Engineer: The target is an archaeal universal stress protein: MRILVPIADRKLGFRALDVAIDEAKLRNWKVVVMCSLPGGDKTTSEDVERAENLLNEAVEIAKSKGVDAEKVLSVRGKGAGEDIVSFSEEIKAEMIVMGCGIVKDQFTHELRDTTKYVILNSKKPVILVK

The starting nanobody, numbered sequentially, is: EVQLVESGGGVVQPGGSLRLSCVASRITRDYIIFAWYRQTPGNQRDWLATISYLGRASYADSVKGRFTVSRDNAKNTVYLQMNSLRPEDTALYYCRDMNDFYWGQGTLVTVSS

Here is the predicted structure of the unmutated complex.
């Protein structure tokens, strides 16, 4: 039984990871931590290395808290939300736990596109972490 | 840990084609994502293509349209079809496990006139 944990940074991403670790402990499930990069010339070797380091750190956090953890780096041809939803089906995840991406400024207060897509298209339970 | 063995490298003239294979063994999970990289002397390994378990592929712009990645899950094998090869494609080509980040040993492709 798997919880998919998409992350993009140490701040919101690791807050989501902590929630996923707690949920996995309760159920004796594992976490699968995922980074999704766009591919093409928008993704450099440095971006890949940064994502690898983030994933390695995330897995070590989960293991240090007694949770079985796996990681995956996906380099996609589509949007991040589509990649997350598709991969959740590929691994038969039971739920998705992810950061709640928000755009907020003087005139805007809405969900980021990735967050919106996952909410609208996932058939799995989704926990959004602020 | 997964083991990756590349094969199919060789010498080819510009405009030619090669098909690389990467056989994976000691697989501990059912959703491995594979990638192809290449490396020239004195440089970092450059990402070329990634393929998901169900066959969703993406490509670096430098090879898009010329290279095609595919996989055969029954054989635990990933392929890189390289067409319209150019001298700048000369490199050591690596298969990589994008889950635990293990590398194969590489297979040499030389494109020379």
């Amino acid at each position: 039984m798997r919880i998919l944990v998409p992350i993009a940074d140490r701040k919101l991403g690791f807050r989501a990871l902590d929630v996923a670790i707690d949920e996995a402990k309760l159920r004796n499930w594992k976490v699968v931590v995922m980074c999704s990069l766009p591919g093409g010339d928008k993704t450099t070797s440095e971006d890949v290395e940064r994502a690898e380091n983030l994933l390695n750190e995330a897995v070590e956090i989960a293991k240090s808290k007694g949770v079985d953890a796996e990681k995956v780096l996906s380099v996609r041809g589509k949007g991040a939300g589509e990649d997350i939803v598709s991969f959740s089906e590929e691994i038969k995840a039971e739920m998705i736990v992810m950061g709640c991406g928000i755009v907020k400024d003087q005139f805007t207060h809405e969900l980021r596109d990735t967050t919106k897509y996952v909410i609208l298209n996932s058939k799995k339970p989704v926990i959004l972490v602020k | 840990e997964v083991q990756l063995v590349e094969s199919g490298g060789g010498v080819v003239q510009p405009g030619g084609s090669l098909r690389l294979s990467c056989v994976a063994s000691r697989i501990t999970r059912d959703y491995i994502i594979f990638a192809w990289y290449r490396q020239t002397p004195g440089n970092q390994r450059d990402w070329l293509a990634t393929i998901s378990y169900l066959g969703r592929a993406s490509y670096a712009d430098s090879v898009k349209g010329r290279f095609t990645v595919s996989r055969d899950n029954a054989k635990n094998t990933v392929y890189l079809q390289m067409n319209s090869l150019r001298p700048e494609d000369t490199a050591l080509y690596y298969c990589r496990d994008m889950n635990d980040f293990y590398w194969g040993q590489g297979t040499l492709v030389t494109v020379s006139s």

Analyst: All structures and outcomes here are computed predictions, with nothing measured in a lab.

Engineer: What does glutamine in place of the binder's Phe101 do? That CDR3 ring rests against target Glu52, Leu55, Lys71 and Leu73.

Analyst: The candidate ranks far lower, so the starting design remains our reference, the best so far. Glutamine keeps only the Glu52 contact, suggesting that a polar amide covers this partly hydrophobic patch poorly.

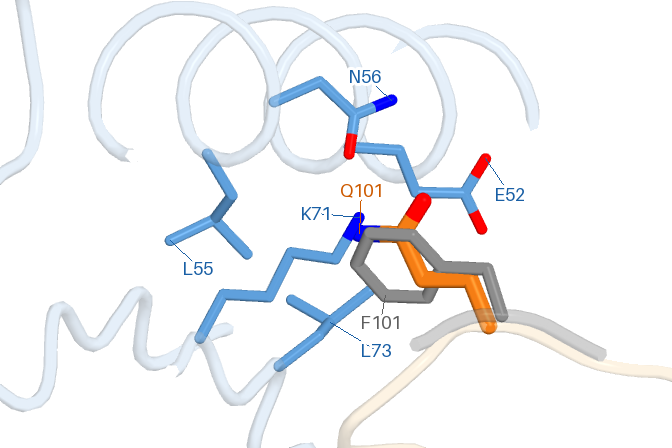
Glutamine (orange) in place of Phe101 (gray), with target Glu52, Leu55, Lys71 and Leu73 (blue). Dashes in these pictures mark polar contacts in a single prediction; the description keeps to bonds found in a majority of the models.

Engineer: Consider glutamate in place of Asp30, tryptophan in place of Tyr31 and isoleucine in place of Met98. On the target, Asp30 pairs with Arg2, Tyr31 contacts Arg2, Val32, Glu70, Phe87 and Ile91, and Met98 bonds backbone to backbone with Leu73.

Analyst: Together they are expected to hurt badly. No reliable binding arrangement emerges, and no single mutation can be blamed.

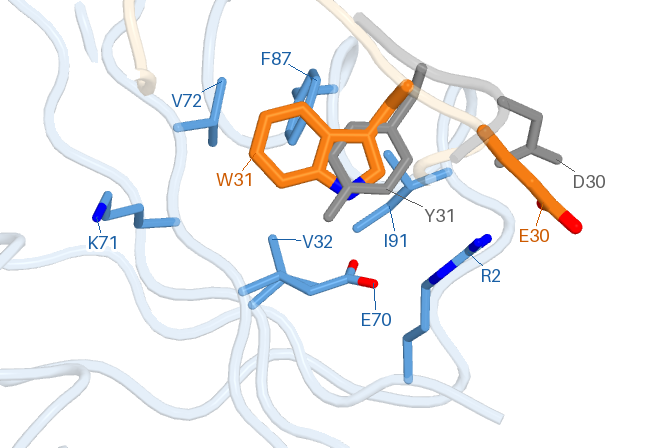
Tryptophan at 31 and glutamate at 30, overlaid on the reference pose near target Arg2, Glu70 and Phe87.

Engineer: And aspartate in place of Asn99, which hydrogen-bonds to the backbone of target Lys71?

Analyst: It ranks far lower, and the binder's placement becomes uncertain. Aspartate's side chain cannot donate a hydrogen bond, which may be what this position requires.

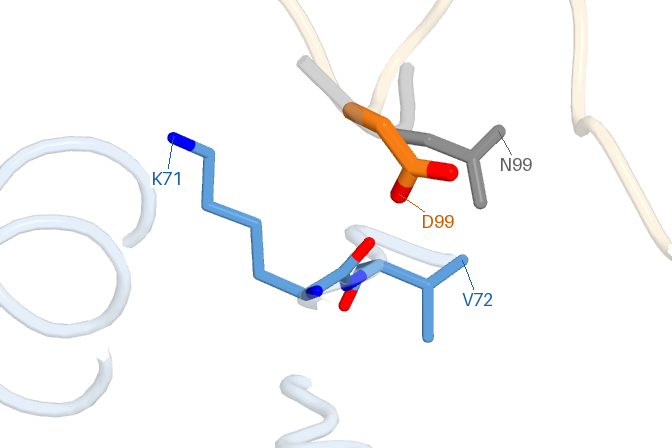
Aspartate at 99, overlaid on the reference pose beside target Lys71 and Val72.

Engineer: What about tryptophan in place of Tyr53, a CDR2 residue grazing target Glu90?

Analyst: The ranking hardly moves, and tyrosine stays. Tryptophan also only brushes Glu90, so its extra surface probably goes unused.

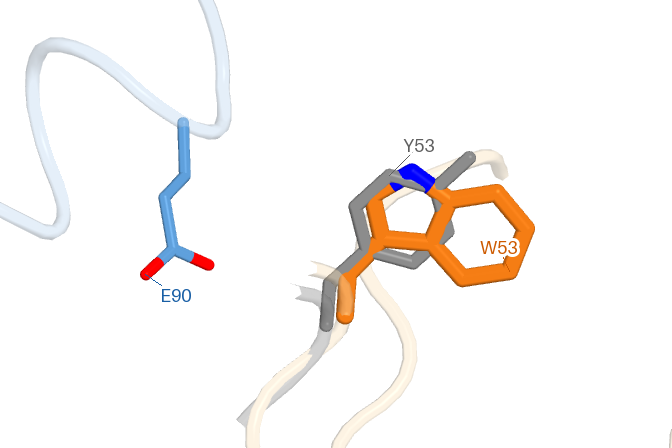
Tryptophan in place of Tyr53, near target Glu90.

Engineer: Take phenylalanine in place of Tyr31, threonine in place of Ser52 and aspartate in place of Ser58. The originals hydrogen-bond to target Glu70, Glu90 and the Val75 backbone, respectively.

Analyst: This candidate ranks higher and becomes the reference. Phe31 retains only target Arg2 and Ile91, while Thr52 keeps the Glu90 bond and adds packing. Asp58 lies along target Arg76, Gly77 and Lys78, bonding to the Gly77 backbone and forming a salt bridge with Lys78. An acid plausibly suits that basic loop, but the credit cannot be divided.

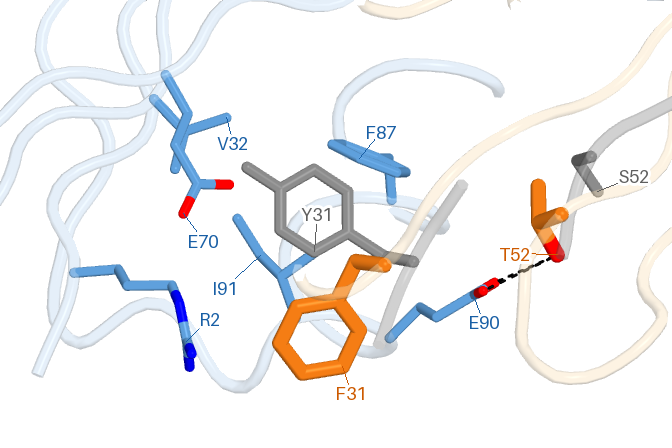
Phenylalanine at 31 and threonine at 52, with target Arg2, Glu90 and Ile91.

Engineer: How about isoleucine in place of Thr50, tryptophan in place of Thr52 and leucine in place of Arg56? The threonines bond to the target's Val75 backbone and Glu90, and Arg56 sits near its similarly charged Lys78.

Analyst: That combination ranks far below the reference and yields no dependable complex. Lost hydroxyls or added bulk in CDR2 could be responsible.

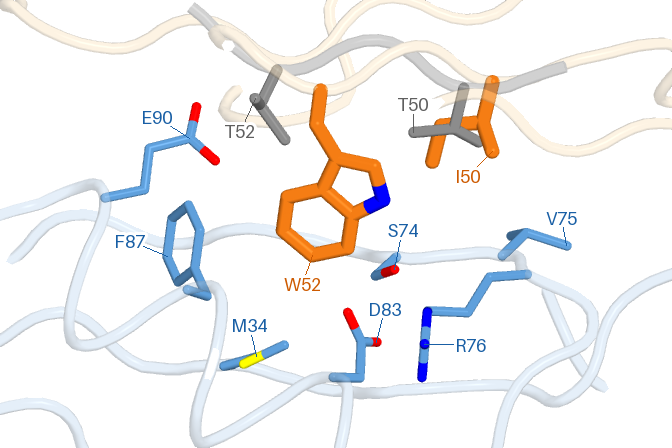
Tryptophan at 52 and isoleucine at 50, with target Val75, Phe87 and Glu90.

Engineer: What of tyrosine in place of Phe101, on the patch around target Leu55 and Leu73?

Analyst: It is expected to hurt. The ring still meets target Glu52, Lys71 and Leu73 but loses Leu55. The added hydroxyl may be awkward to accommodate.

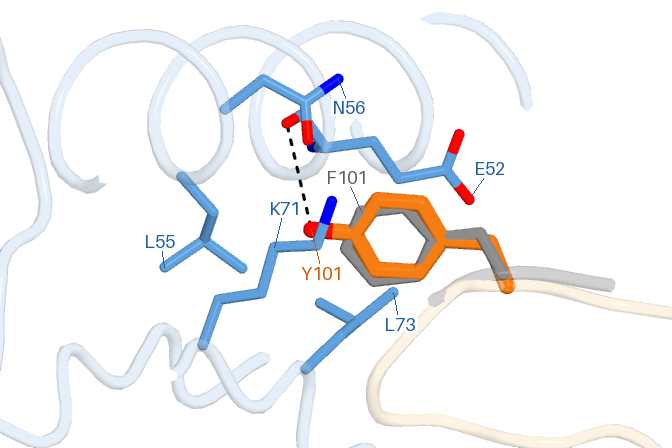
Tyrosine in place of Phe101, among target Glu52, Leu55, Lys71 and Leu73.

Engineer: And alanine in place of Arg29, which skims target Glu70 from CDR1?

Analyst: It ranks about level and is not kept. Alanine also skims Glu70. Binder Asp30 and Asp100 gain salt bridges to target Lys30 and Lys71, respectively, without evident benefit.

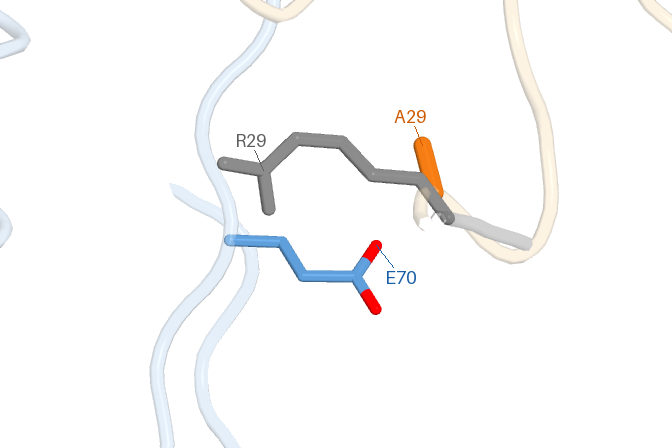
Alanine in place of Arg29, near target Glu70.

Engineer: Suppose we have leucine in place of Arg56, arginine in place of Tyr59 and asparagine in place of Phe101. Arg56 neighbours target Lys78, Tyr59 grazes target Gly77, and Phe101 covers the leucine patch.

Analyst: The ranking falls steeply, and the binder cannot be placed with confidence. Losing the ring at 101 is a plausible cause, although the other mutations may contribute.

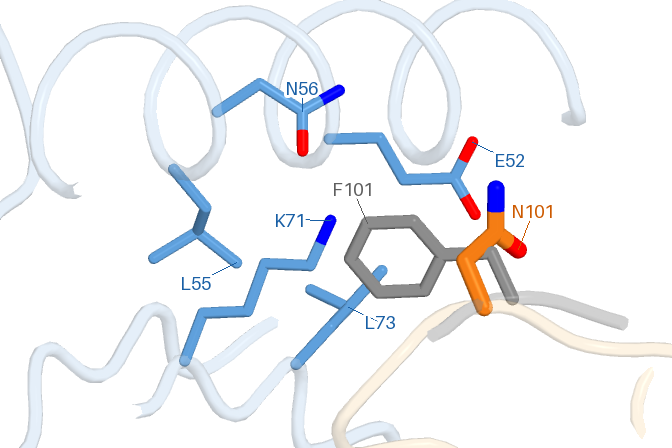
Asparagine in place of Phe101, with target Glu52, Leu55 and Leu73.

Engineer: What does methionine in place of Ile33 do? That CDR1 residue sits against target Val72 and Phe87.

Analyst: It is expected to help, and joins the reference. Methionine keeps both contacts and also reaches target Ser74. Its longer, flexible chain probably fills the space better while staying hydrophobic.

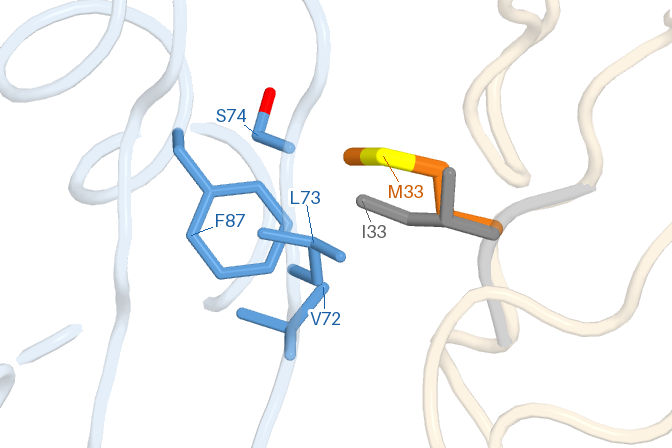
Methionine in place of Ile33, with target Val72, Ser74 and Phe87.

Engineer: And serine in place of Asp30, which forms a salt bridge with target Arg2?

Analyst: There is little predicted difference, so aspartate stays. Serine scarcely reaches Arg2, suggesting that the bridge contributes little.

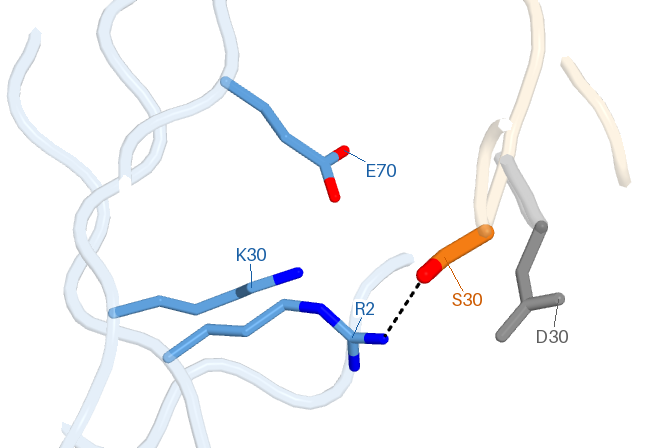
Serine in place of Asp30, near target Arg2, Lys30 and Glu70.

Engineer: How does serine in place of Arg29 fare, given arginine's marginal contact with target Glu70?

Analyst: It ranks higher and is carried forward. Serine itself hardly touches Glu70, but binder Asp30 gains a salt bridge to target Lys30 and a backbone hydrogen bond to Glu70, despite approaching that like charge. The loop may settle better. Alanine produced the Lys30 bridge without helping, so neither that bridge nor smaller size explains the gain alone.

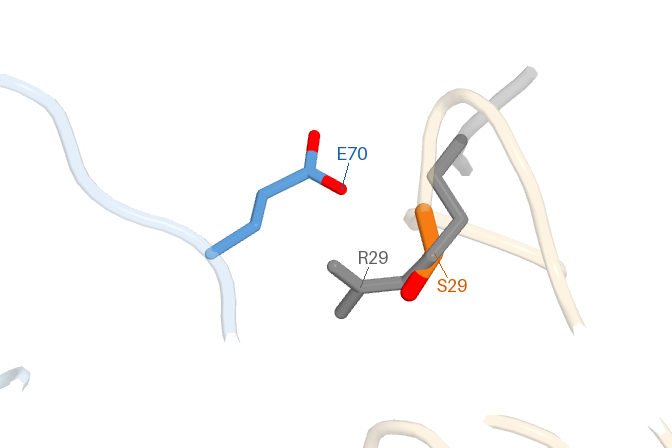
Serine in place of Arg29, beside target Glu70.

Engineer: Consider proline in place of Ser29, serine in place of Asp58 and leucine in place of Phe101. On the target, Ser29 brushes Glu70, Asp58 now holds Arg76 and Gly77, and Phe101 covers its usual patch.

Analyst: This set is expected to hurt greatly. Pro29 still brushes Glu70, Ser58 barely reaches its former partners, and Leu101 loses target Leu55 and Lys71. Both losses could matter.

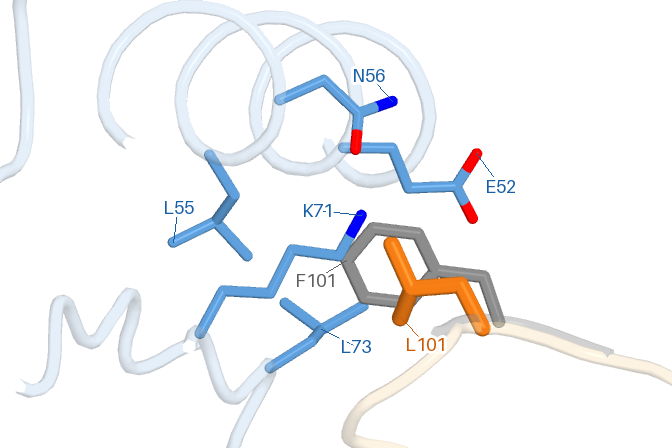
Leucine in place of Phe101, among target Glu52, Leu55, Lys71 and Leu73.

Engineer: What about tyrosine in place of Phe101 on this newer reference, where the ring has the same partners?

Analyst: Again it ranks lower. This time tyrosine keeps them all, including target Leu55, and adds a hydrogen bond to the target's Glu52 backbone. Its contacts do not explain the drop, though stripping water from the hydroxyl may carry a cost.

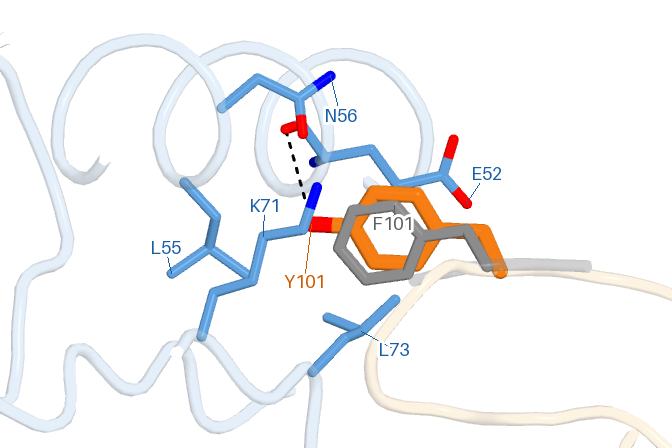
Tyrosine in place of Phe101, with target Glu52, Leu55, Lys71 and Leu73.

Engineer: Take proline in place of Ser29, valine in place of Thr50 and glycine in place of Arg56. On the target, Ser29 grazes Glu70, Thr50 bonds to the Val75 backbone, and Arg56 now pairs with Glu90.

Analyst: The candidate ranks far lower, with no trustworthy placement. Valine lacks threonine's hydroxyl and glycine cannot form the salt bridge, but neither effect is isolated.

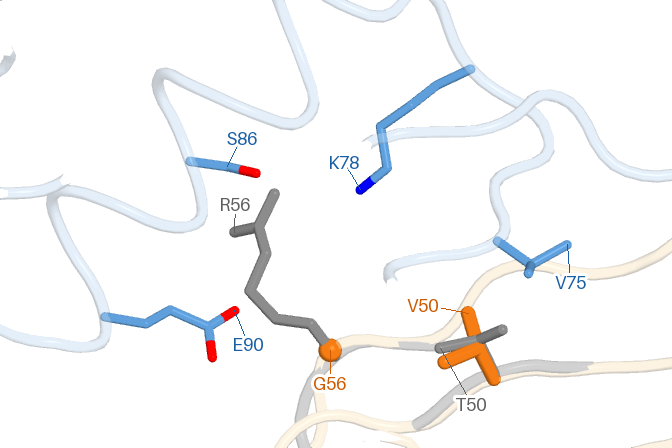
Glycine at 56 and valine at 50, overlaid on the reference pose near target Val75, Lys78 and Glu90.

Engineer: And glutamate in place of Phe101, whose partners include target Glu52 and both leucines?

Analyst: It is expected to hurt severely. Glutamate hydrogen-bonds to target Asn56 but abandons the leucines and puts negative charge beside Glu52. Lost packing and repulsion probably outweigh the new bond.

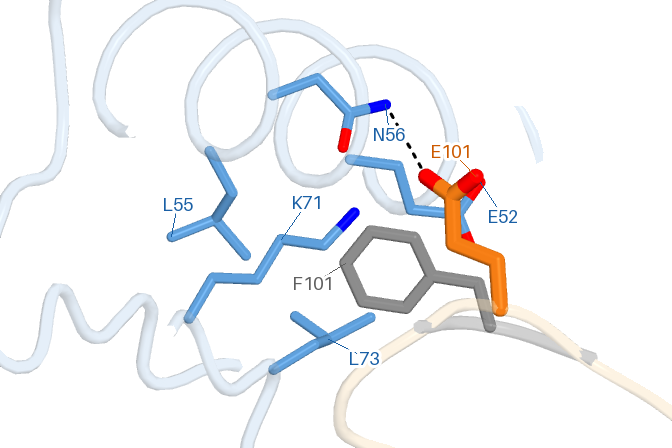
Glutamate in place of Phe101, with target Glu52, Leu55, Asn56 and Leu73.

Engineer: What happens with alanine in place of Asn99, which bonds to the target's Lys71 backbone and rests on its Val72?

Analyst: It ranks much lower. Alanine only grazes Lys71. Like aspartate, it has no side-chain donor, which supports a role for that hydrogen bond.

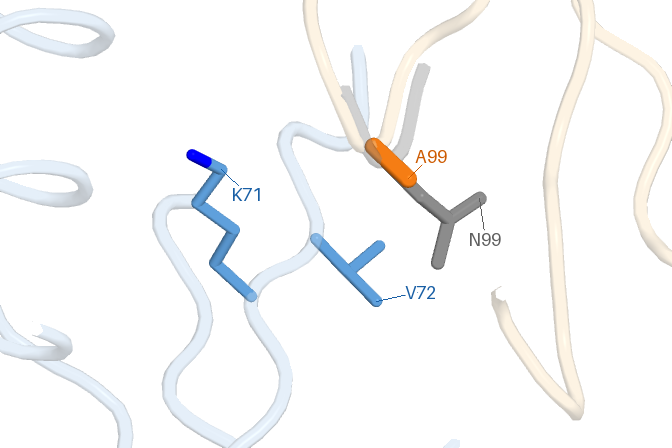
Alanine in place of Asn99, beside target Lys71 and Val72.

Engineer: Which design comes out best?

Analyst: The reference carrying Ser29, Phe31, Met33, Thr52 and Asp58, which ranks far above the start and has a confidently predicted interface: EVQLVESGGGVVQPGGSLRLSCVASRITSDFIMFAWYRQTPGNQRDWLATITYLGRADYADSVKGRFTVSRDNAKNTVYLQMNSLRPEDTALYYCRDMNDFYWGQGTLVTVSS

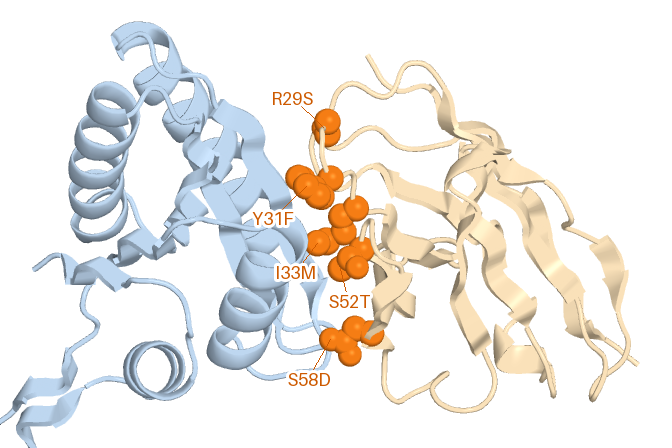
The final complex, with the target pale blue, the binder pale orange and the mutated side chains as orange spheres.

Engineer: So what does this target want from a binder?

Analyst: The predictions favor hydrophobic packing and hydrogen bonds along the target strand from Lys71 to Val75. The clearest binder preferences are phenylalanine at 101, against target Leu55 and Leu73, and asparagine at 99, bonding to the strand's backbone. Methionine at 33 and serine at 29 are each expected to help.

Binder Phe31, Thr52 and Asp58 are favored as a group, and the case for keeping Thr50 and Arg56 also rests on combined mutations. Positions 30 and 53 tolerate the single mutations tried. The predictions argue against polar or charged replacements at 101, even tyrosine, against removing the amide at 99, and against stripping several polar side chains from CDR2 at once.